The target is the bacterial ferric uptake regulation protein: MDIKRAQKLFVQFLRDNNFKVTKERLMLLEELLTSDGHLDADTLLFQVRQRGKKASRATVYRTLELLVQCGLARKSRLGREHYVYEKVTPGQRHDHMVCVQCGKIIEFFDPELEARQRQVCQEHGFRPSYFALQIHGVCADCRKAE

The starting design is a 63-residue minibinder: QDLDDSVWVVPYDSDDPDDDNVYLYVFFKDKDGEEYSLQVEFPAGMEDEAYAYIKRVVDLYRQ

Predicted starting complex, target first:
């Protein structure tokens, strides 16, 4: 999905849900879309400030919440004490297995699994914003030491 | 305004209370169905000029 289409989707989401469209929200979307990988709210705020732009921390958190709600960003807790966000990109590995013993994280993406998730949503008349499967268990290395 | 239904004009604001400019985000398609967008900023009170500018740009892309 290119940046122009993502911007249109966000604007439409904000209008359809009676949220304000603001320069700050549009700027934060653009910053997320031009970033690679995962970032947390403080990193996004720092990057915006490095470009000479202003945003409050509250605005950053709220905007990230709205981007997750509309399906343009994915929120993850990667076995750490904080949340990270990444833009939604088709085919990107966004599912995680987390070892509860050592904290090892295995990223994966299975297009057949996602297709089944979409089918389940359709069967319930549910419109998904994003998919983020997280499986908690014990990794192979920890299982060997059992 | 004088723009047709195929041009979507979205006014937006600034969080800065001292900024009273007119901000418009415009989405439209050219004659081949290709999507375009632009952000327009004009001083307060120049809404008619902003809309006239948007019409000229859209007309150019639809020639």

The site covers a helical face of the target that includes Gln7, Lys8, Val11, Gln12 and Arg15, the loop at Val21 and Thr22, and Lys23, Glu24 and Leu26 in the next helix. The binder meets it with three strands and the loop between the first two. Nothing here is measured in a lab: structures and outcomes alike are computed predictions. Each round tests a mutation against the reference, the best design so far, which is initially the starting design.

Round 1 tests Trp8→Tyr in the binder's first strand, where the indole lies against target Lys8, Val11 and Gln12. The mutation is predicted to be harmful. The variant has no reliable placement on the target, so its contacts cannot be read. Tyrosine is still aromatic, but its smaller ring may cover too little of the helix.

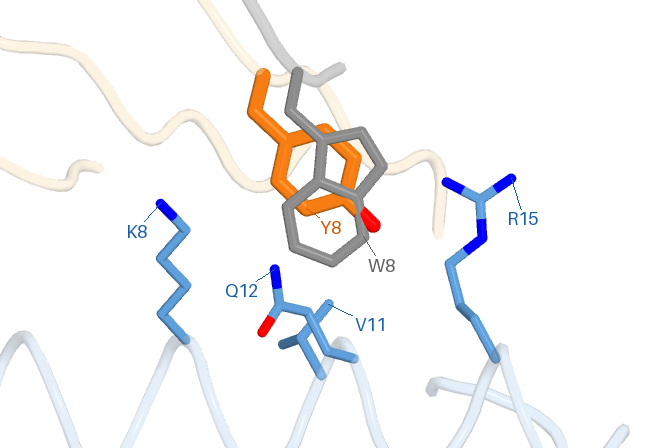
Binder Trp8→Tyr, with the old side chain in gray, the new one in orange, and target Lys8, Val11, Gln12 and Arg15 in blue. Throughout, dashed lines are the polar contacts of just the one model drawn; the text follows the consensus of the predictions, so the two can differ.

Round 2 makes Gln39→Leu in the binder's third strand, at a residue that only grazes target Leu26. This is predicted to be harmful, and the binding geometry becomes uncertain. So faint a contact does not explain the result.

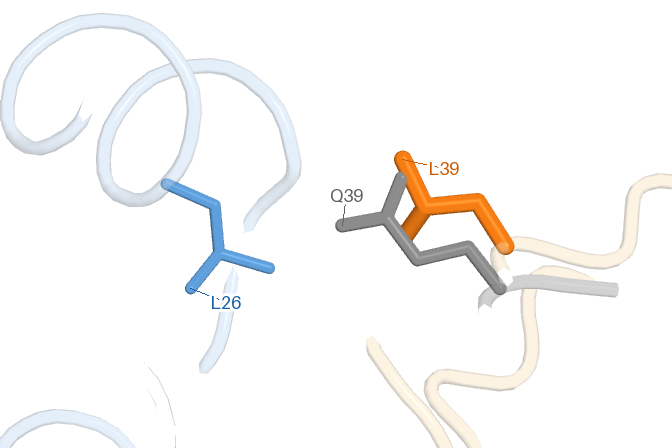
Binder Gln39→Leu beside target Leu26.

In round 3, Glu35→Val replaces a third-strand binder residue that forms a salt bridge with target Lys8. The change is predicted to be harmful, with no dependable model of the complex. Valine suits a strand but cannot pair with a lysine's charge, so the missing salt bridge is a likely cause.

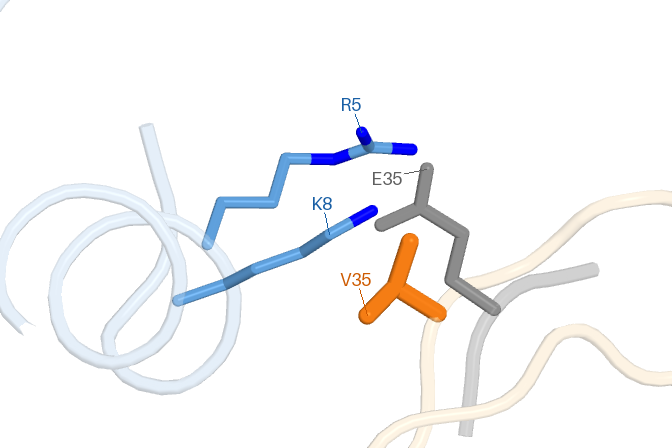
Binder Glu35→Val with target Arg5 and Lys8.

Round 4 moves to the binder's loop with Ser14→Lys, where the serine rests against target Lys23. Lysine is predicted to be harmful here, and the binder finds no convincing position. A long side chain may fit poorly where the loop runs close to the target, and repulsion from target Lys23 could add to the cost.

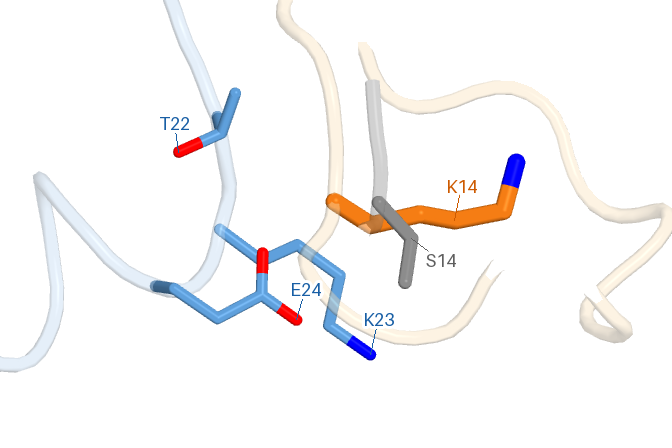
Binder Ser14→Lys, laid onto the reference's pose, with target Thr22, Lys23 and Glu24.

Round 5 tries Trp8→Gln, putting a flexible amide in place of the binder ring that covers target Lys8, Val11 and Gln12. The prediction is that this is harmful. No trustworthy contacts emerge. Glutamine can form hydrogen bonds, but it probably lacks the broad nonpolar face that this patch accommodates.

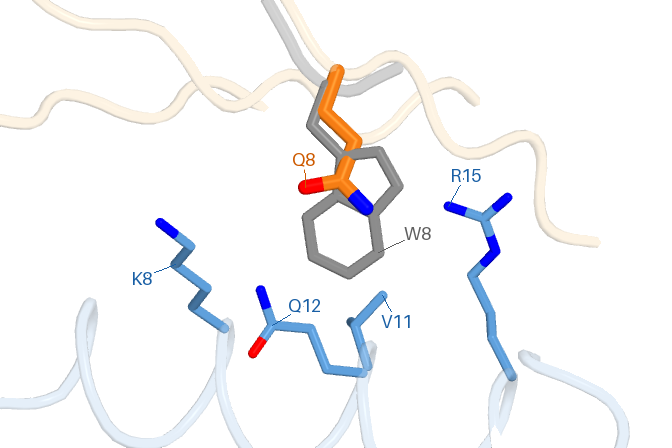
Binder Trp8→Gln facing target Lys8, Val11, Gln12 and Arg15.

In round 6, Trp8→Val offers a compact hydrophobic residue to the same patch around target Val11. It is predicted to be harmful, leaving the arrangement of the two chains unresolved. Hydrophobicity and a preference for strands apparently do not make up for the reach of the indole.

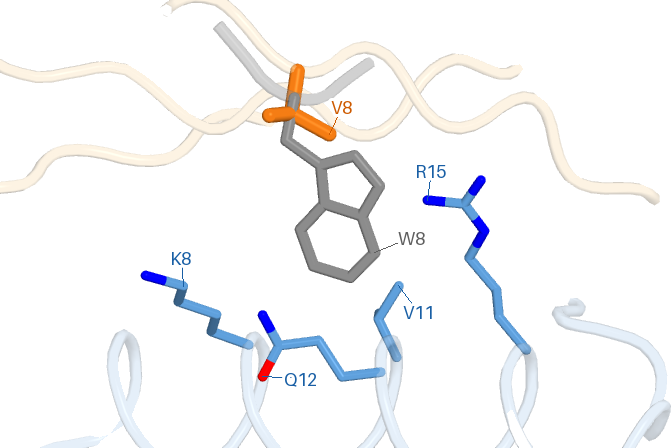
Binder Trp8→Val facing target Lys8, Val11, Gln12 and Arg15.

Round 7 makes Asp15→Tyr in the binder's loop. The aspartate touches target Glu24 and forms a backbone hydrogen bond with it, which brings like charges close together. The mutation is predicted to be harmful, and the variant cannot be placed with confidence. Any relief from repulsion may be outweighed by losing a short side chain that suits the loop's shape.

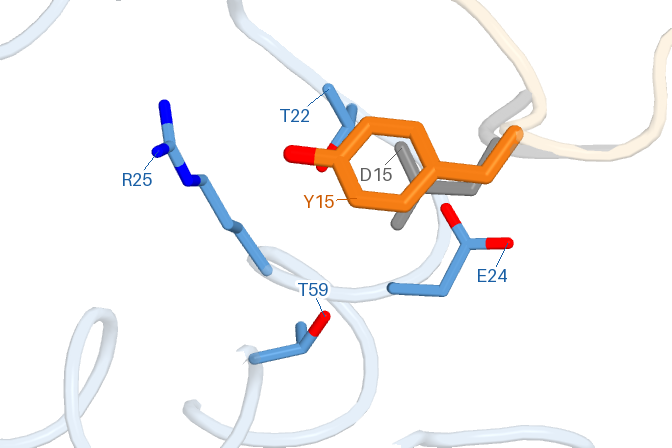
Binder Asp15→Tyr among target Thr22, Glu24, Arg25 and Thr59.

Round 8 reverses the charge of that binder residue with Asp15→Lys, where the aspartate sits against target Glu24. The reversal is predicted to be harmful. There is no credible complex in which to look for a new salt bridge. Charge matching alone seems a poor guide here, perhaps because aspartate helps set the local backbone.

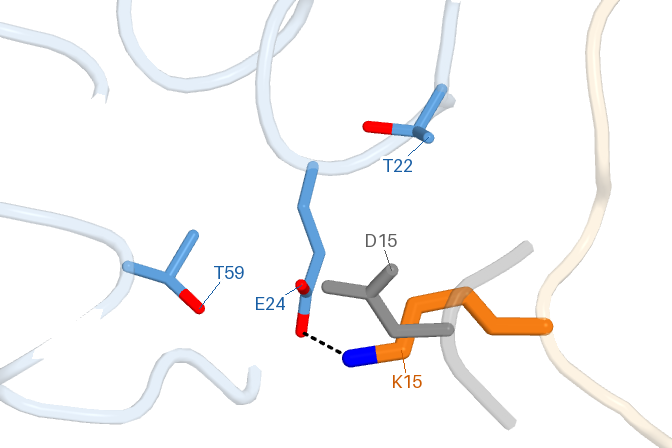
Binder Asp15→Lys with target Thr22, Glu24 and Thr59.

Round 9 tests Val10→Asp in the binder's first strand, where valine nestles among target Val11, Arg15 and Val21. This mutation is predicted to be harmful, and the interface is no longer well defined. Although aspartate could in principle pair with the arginine, burying a charge beside the target's valines probably costs more.

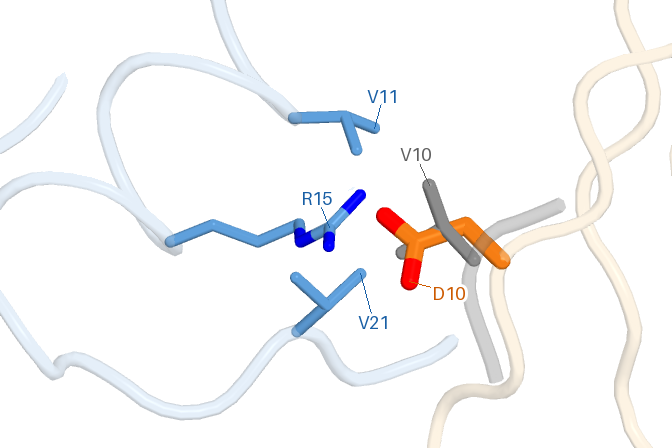
Binder Val10→Asp with target Val11, Arg15 and Val21.

In round 10, Trp8→Glu puts an acid where the binder's indole meets target Lys8, Val11 and Gln12. Glutamate is predicted to be harmful, giving no reliable binding mode. Possible attraction to the lysine appears to be a poor substitute for a large surface against the helix.

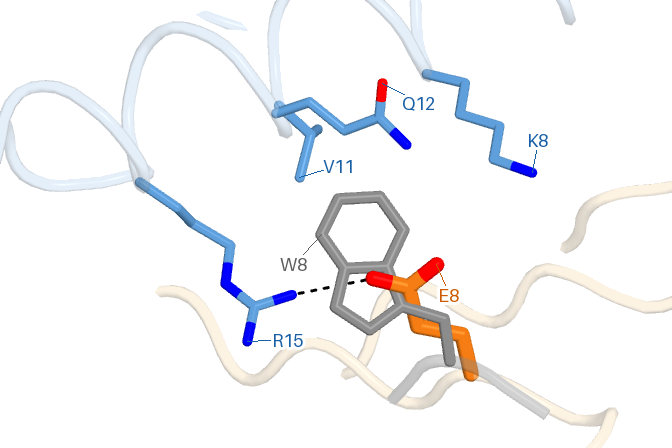
Binder Trp8→Glu facing target Lys8, Val11, Gln12 and Arg15.

Round 11 removes a side chain from the binder's first strand with Val9→Gly. The valine makes only glancing contact with target Arg15. Its removal is predicted to be harmful, and the binder's position becomes doubtful. Direct contact explains little, but glycine may loosen the strand that presents binder Trp8 and Val10.

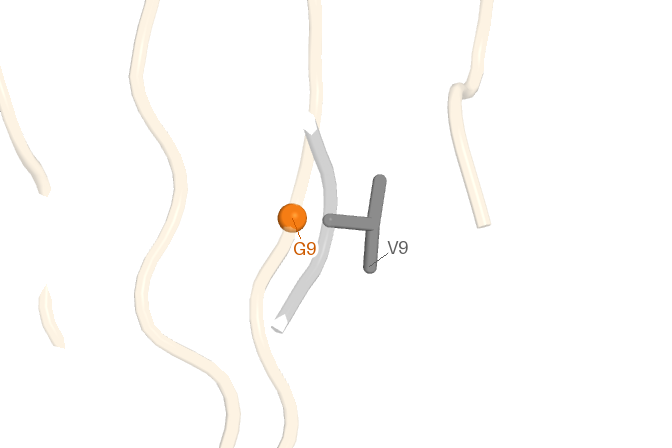
Binder Val9→Gly, with no target residue close enough to be drawn.

Round 12 enlarges an aromatic residue in the binder's loop with Tyr12→Trp. The tyrosine fits against target Val21, Thr22, Lys23 and Leu26. The larger ring is predicted to be harmful, and its contacts cannot be assigned with any assurance. The corner where the target's loop joins the helix may be the wrong shape for an indole.

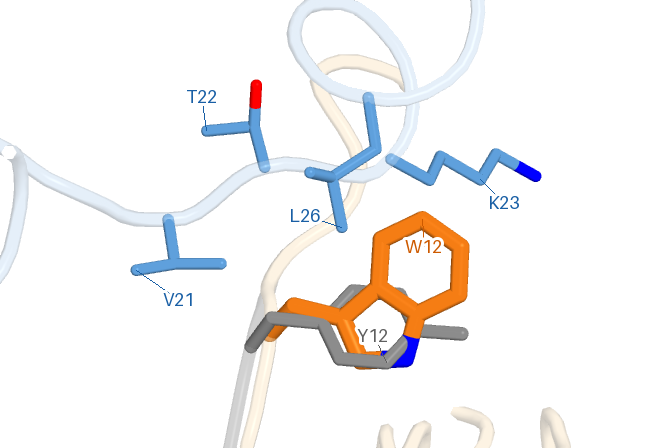
Binder Tyr12→Trp among target Val21, Thr22, Lys23 and Leu26.

In round 13, Ser14→Asp adds negative charge where the binder's serine touches target Lys23. The effect is predicted to be harmful, with no settled arrangement of the complex. Target Glu24 is also nearby and could repel the acid. Since both charges fare badly, the position may need a small, neutral residue.

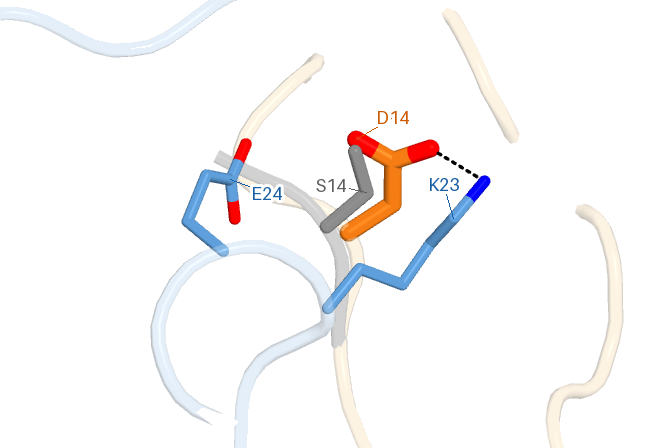
Binder Ser14→Asp beside target Lys23 and Glu24.

Round 14 makes Asp19→Tyr, replacing the binder loop residue that forms a salt bridge with target Lys23. The swap is predicted to be harmful, and the modelled placement is too uncertain to interpret. A ring could lie along the lysine, but it would not supply the opposite charge that probably helps hold this loop in place.

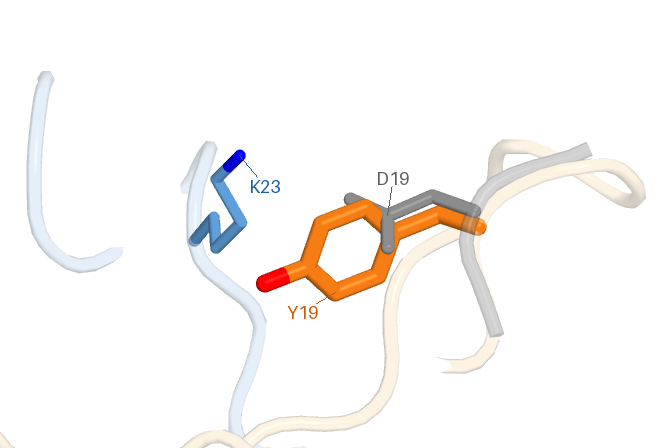
Binder Asp19→Tyr, laid onto the reference's pose, with target Lys23.

Round 15 tries Asp15→His at the binder residue that touches target Glu24 and shares a backbone hydrogen bond with it. Histidine is predicted to be harmful and yields no dependable interface. Together with tyrosine and lysine, it suggests that aspartate's compact shape or its carboxylate matters more than the nearby like charge.

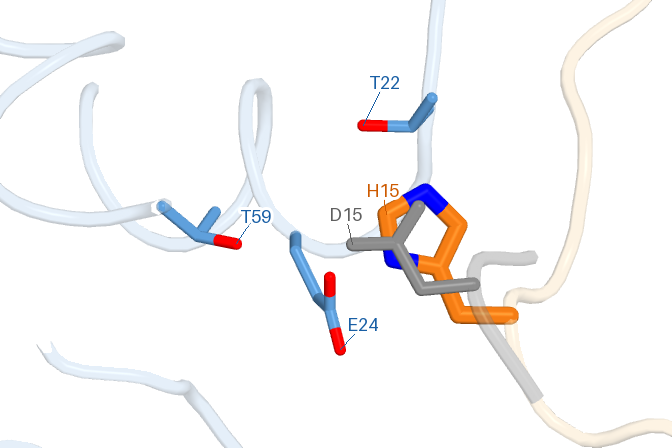
Binder Asp15→His with target Thr22, Glu24 and Thr59.

In round 16, Ser14→Trp puts a broad aromatic surface where the binder's serine meets target Lys23. This is predicted to be harmful, and where the binder would sit is unclear. All three replacements are larger than serine, so crowding is a plausible common cause. The starting design is still the reference.

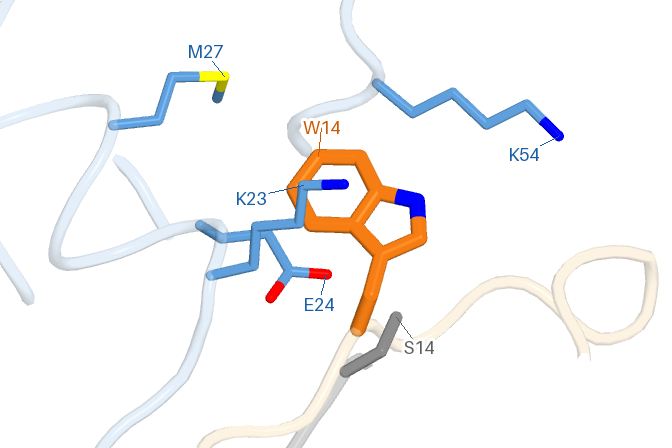
Binder Ser14→Trp among target Lys23, Glu24, Met27 and Lys54.

Round 17 tests Tyr36→Gln in the binder's third strand, where the tyrosine has no consistent contact with the target. The mutation is predicted to be helpful, and the variant becomes the reference. Binder Gln36 forms a hydrogen bond with target Lys4. Elsewhere, binder Phe27 gains contact with target Gln7, and binder Glu35 now lies against target Lys8. The amide oxygen is a good acceptor for lysine and may help settle this side of the sheet onto the helix.

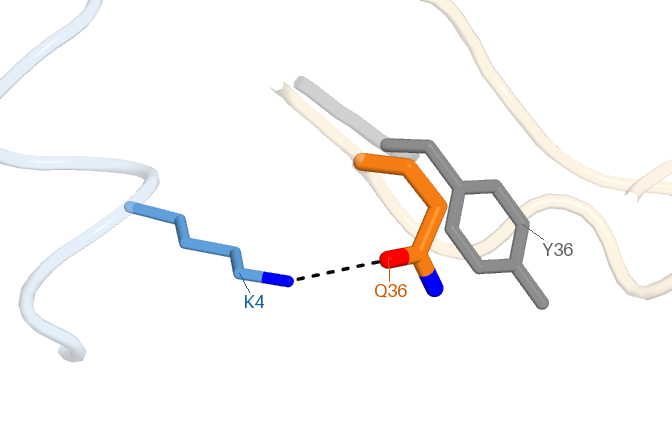
Binder Tyr36→Gln beside target Lys4.

Round 18 adds Asp13→Thr to the binder carrying Gln36. This loop aspartate pairs with target Val21 and Lys23 through hydrogen bonds between the backbones. Threonine is predicted to be helpful and is carried into the reference. The backbone pairing persists, and binder Asp15 gains a hydrogen bond to target Thr59, while binder Phe27 loses its contact with target Gln7. The residue's own contacts do not explain the gain, but a β-branched side chain may favor the extended backbone that the pairing needs.

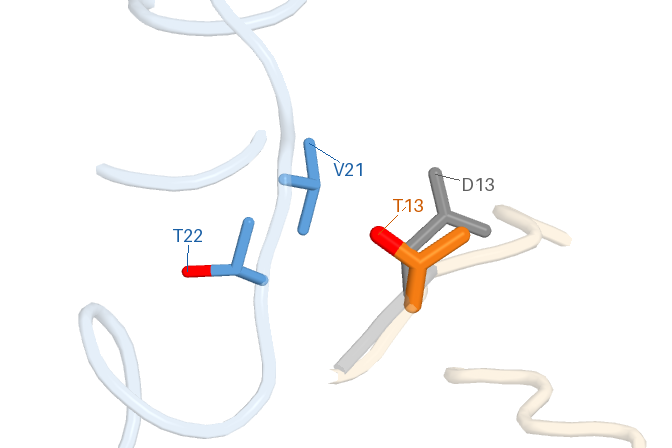
Binder Asp13→Thr with target Val21 and Thr22.

Round 19 makes Tyr25→Met in the second strand of the binder carrying Gln36 and Thr13. The tyrosine forms a hydrogen bond with target Gln7 and lies against that residue, Val11 and Leu26. The exchange is predicted to be helpful, making this variant the reference. Binder Met25 touches only target Gln7, but binder Asp16 gains a salt bridge with target Lys54, binder Phe27 regains target Gln7, and binder Ser37 meets target Lys4. A slimmer, more flexible side chain may let the surrounding interface fit better even as its own contacts shrink.

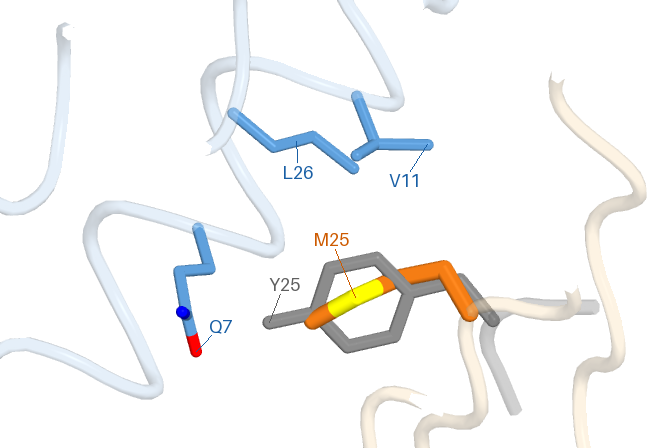
Binder Tyr25→Met with target Gln7, Val11 and Leu26.

The best design overall combines Tyr36→Gln, Asp13→Thr and Tyr25→Met: QDLDDSVWVVPYTSDDPDDDNVYLMVFFKDKDGEEQSLQVEFPAGMEDEAYAYIKRVVDLYRQ

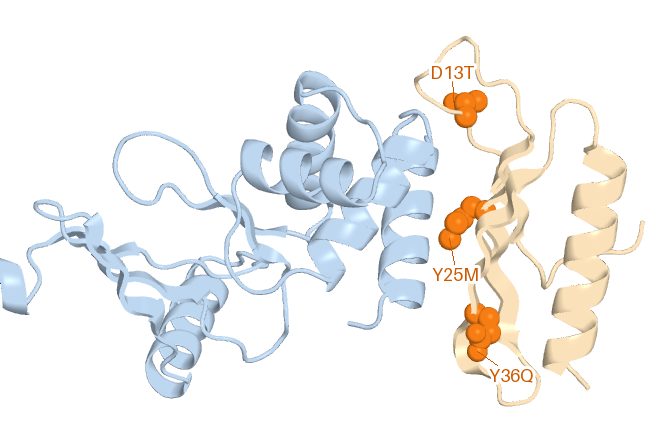
The whole final complex, with the target in pale blue, the binder in pale orange, and the changed binder side chains Thr13, Met25 and Gln36 as orange spheres.

This design ranks far above the start, and its interface is predicted with confidence. Every harmful mutation is tested on the starting design and leaves no reliable complex, so those results show where that design is sensitive more clearly than they show why.

Along the target's first helix, the predictions favor a nonpolar center with a polar rim. Binder Trp8 covers target Lys8, Val11 and Gln12, supported by binder Val10 and Phe27 around target Val11. At binder position 25, flexible methionine is preferred to tyrosine. On the rim, binder Glu34 and Glu35 form salt bridges with target Arg5 and Lys8, respectively. Binder Gln36 and Ser37 lie against target Lys4, although the glutamine's hydrogen bond is absent from the final model.

Around target Val21 to Glu24, the predictions favor a closely fitted binder loop, with tyrosine at 12, threonine at 13 pairing through its backbone, a small serine at 14 and aspartate at 15. Binder Asp19 and Tyr23 engage target Lys23, and binder Asp16 reaches target Lys54.

The predictions argue against shrinking binder Trp8, putting an acid at 10 or glycine at 9, enlarging 12 or 14, and giving up the acids at 15, 19 or 35. Leucine at binder position 39 is also disfavored, for no evident reason. They favor keeping the central packing and salt bridges while adjusting neighboring residues, with each mutation judged by its effect on the whole interface.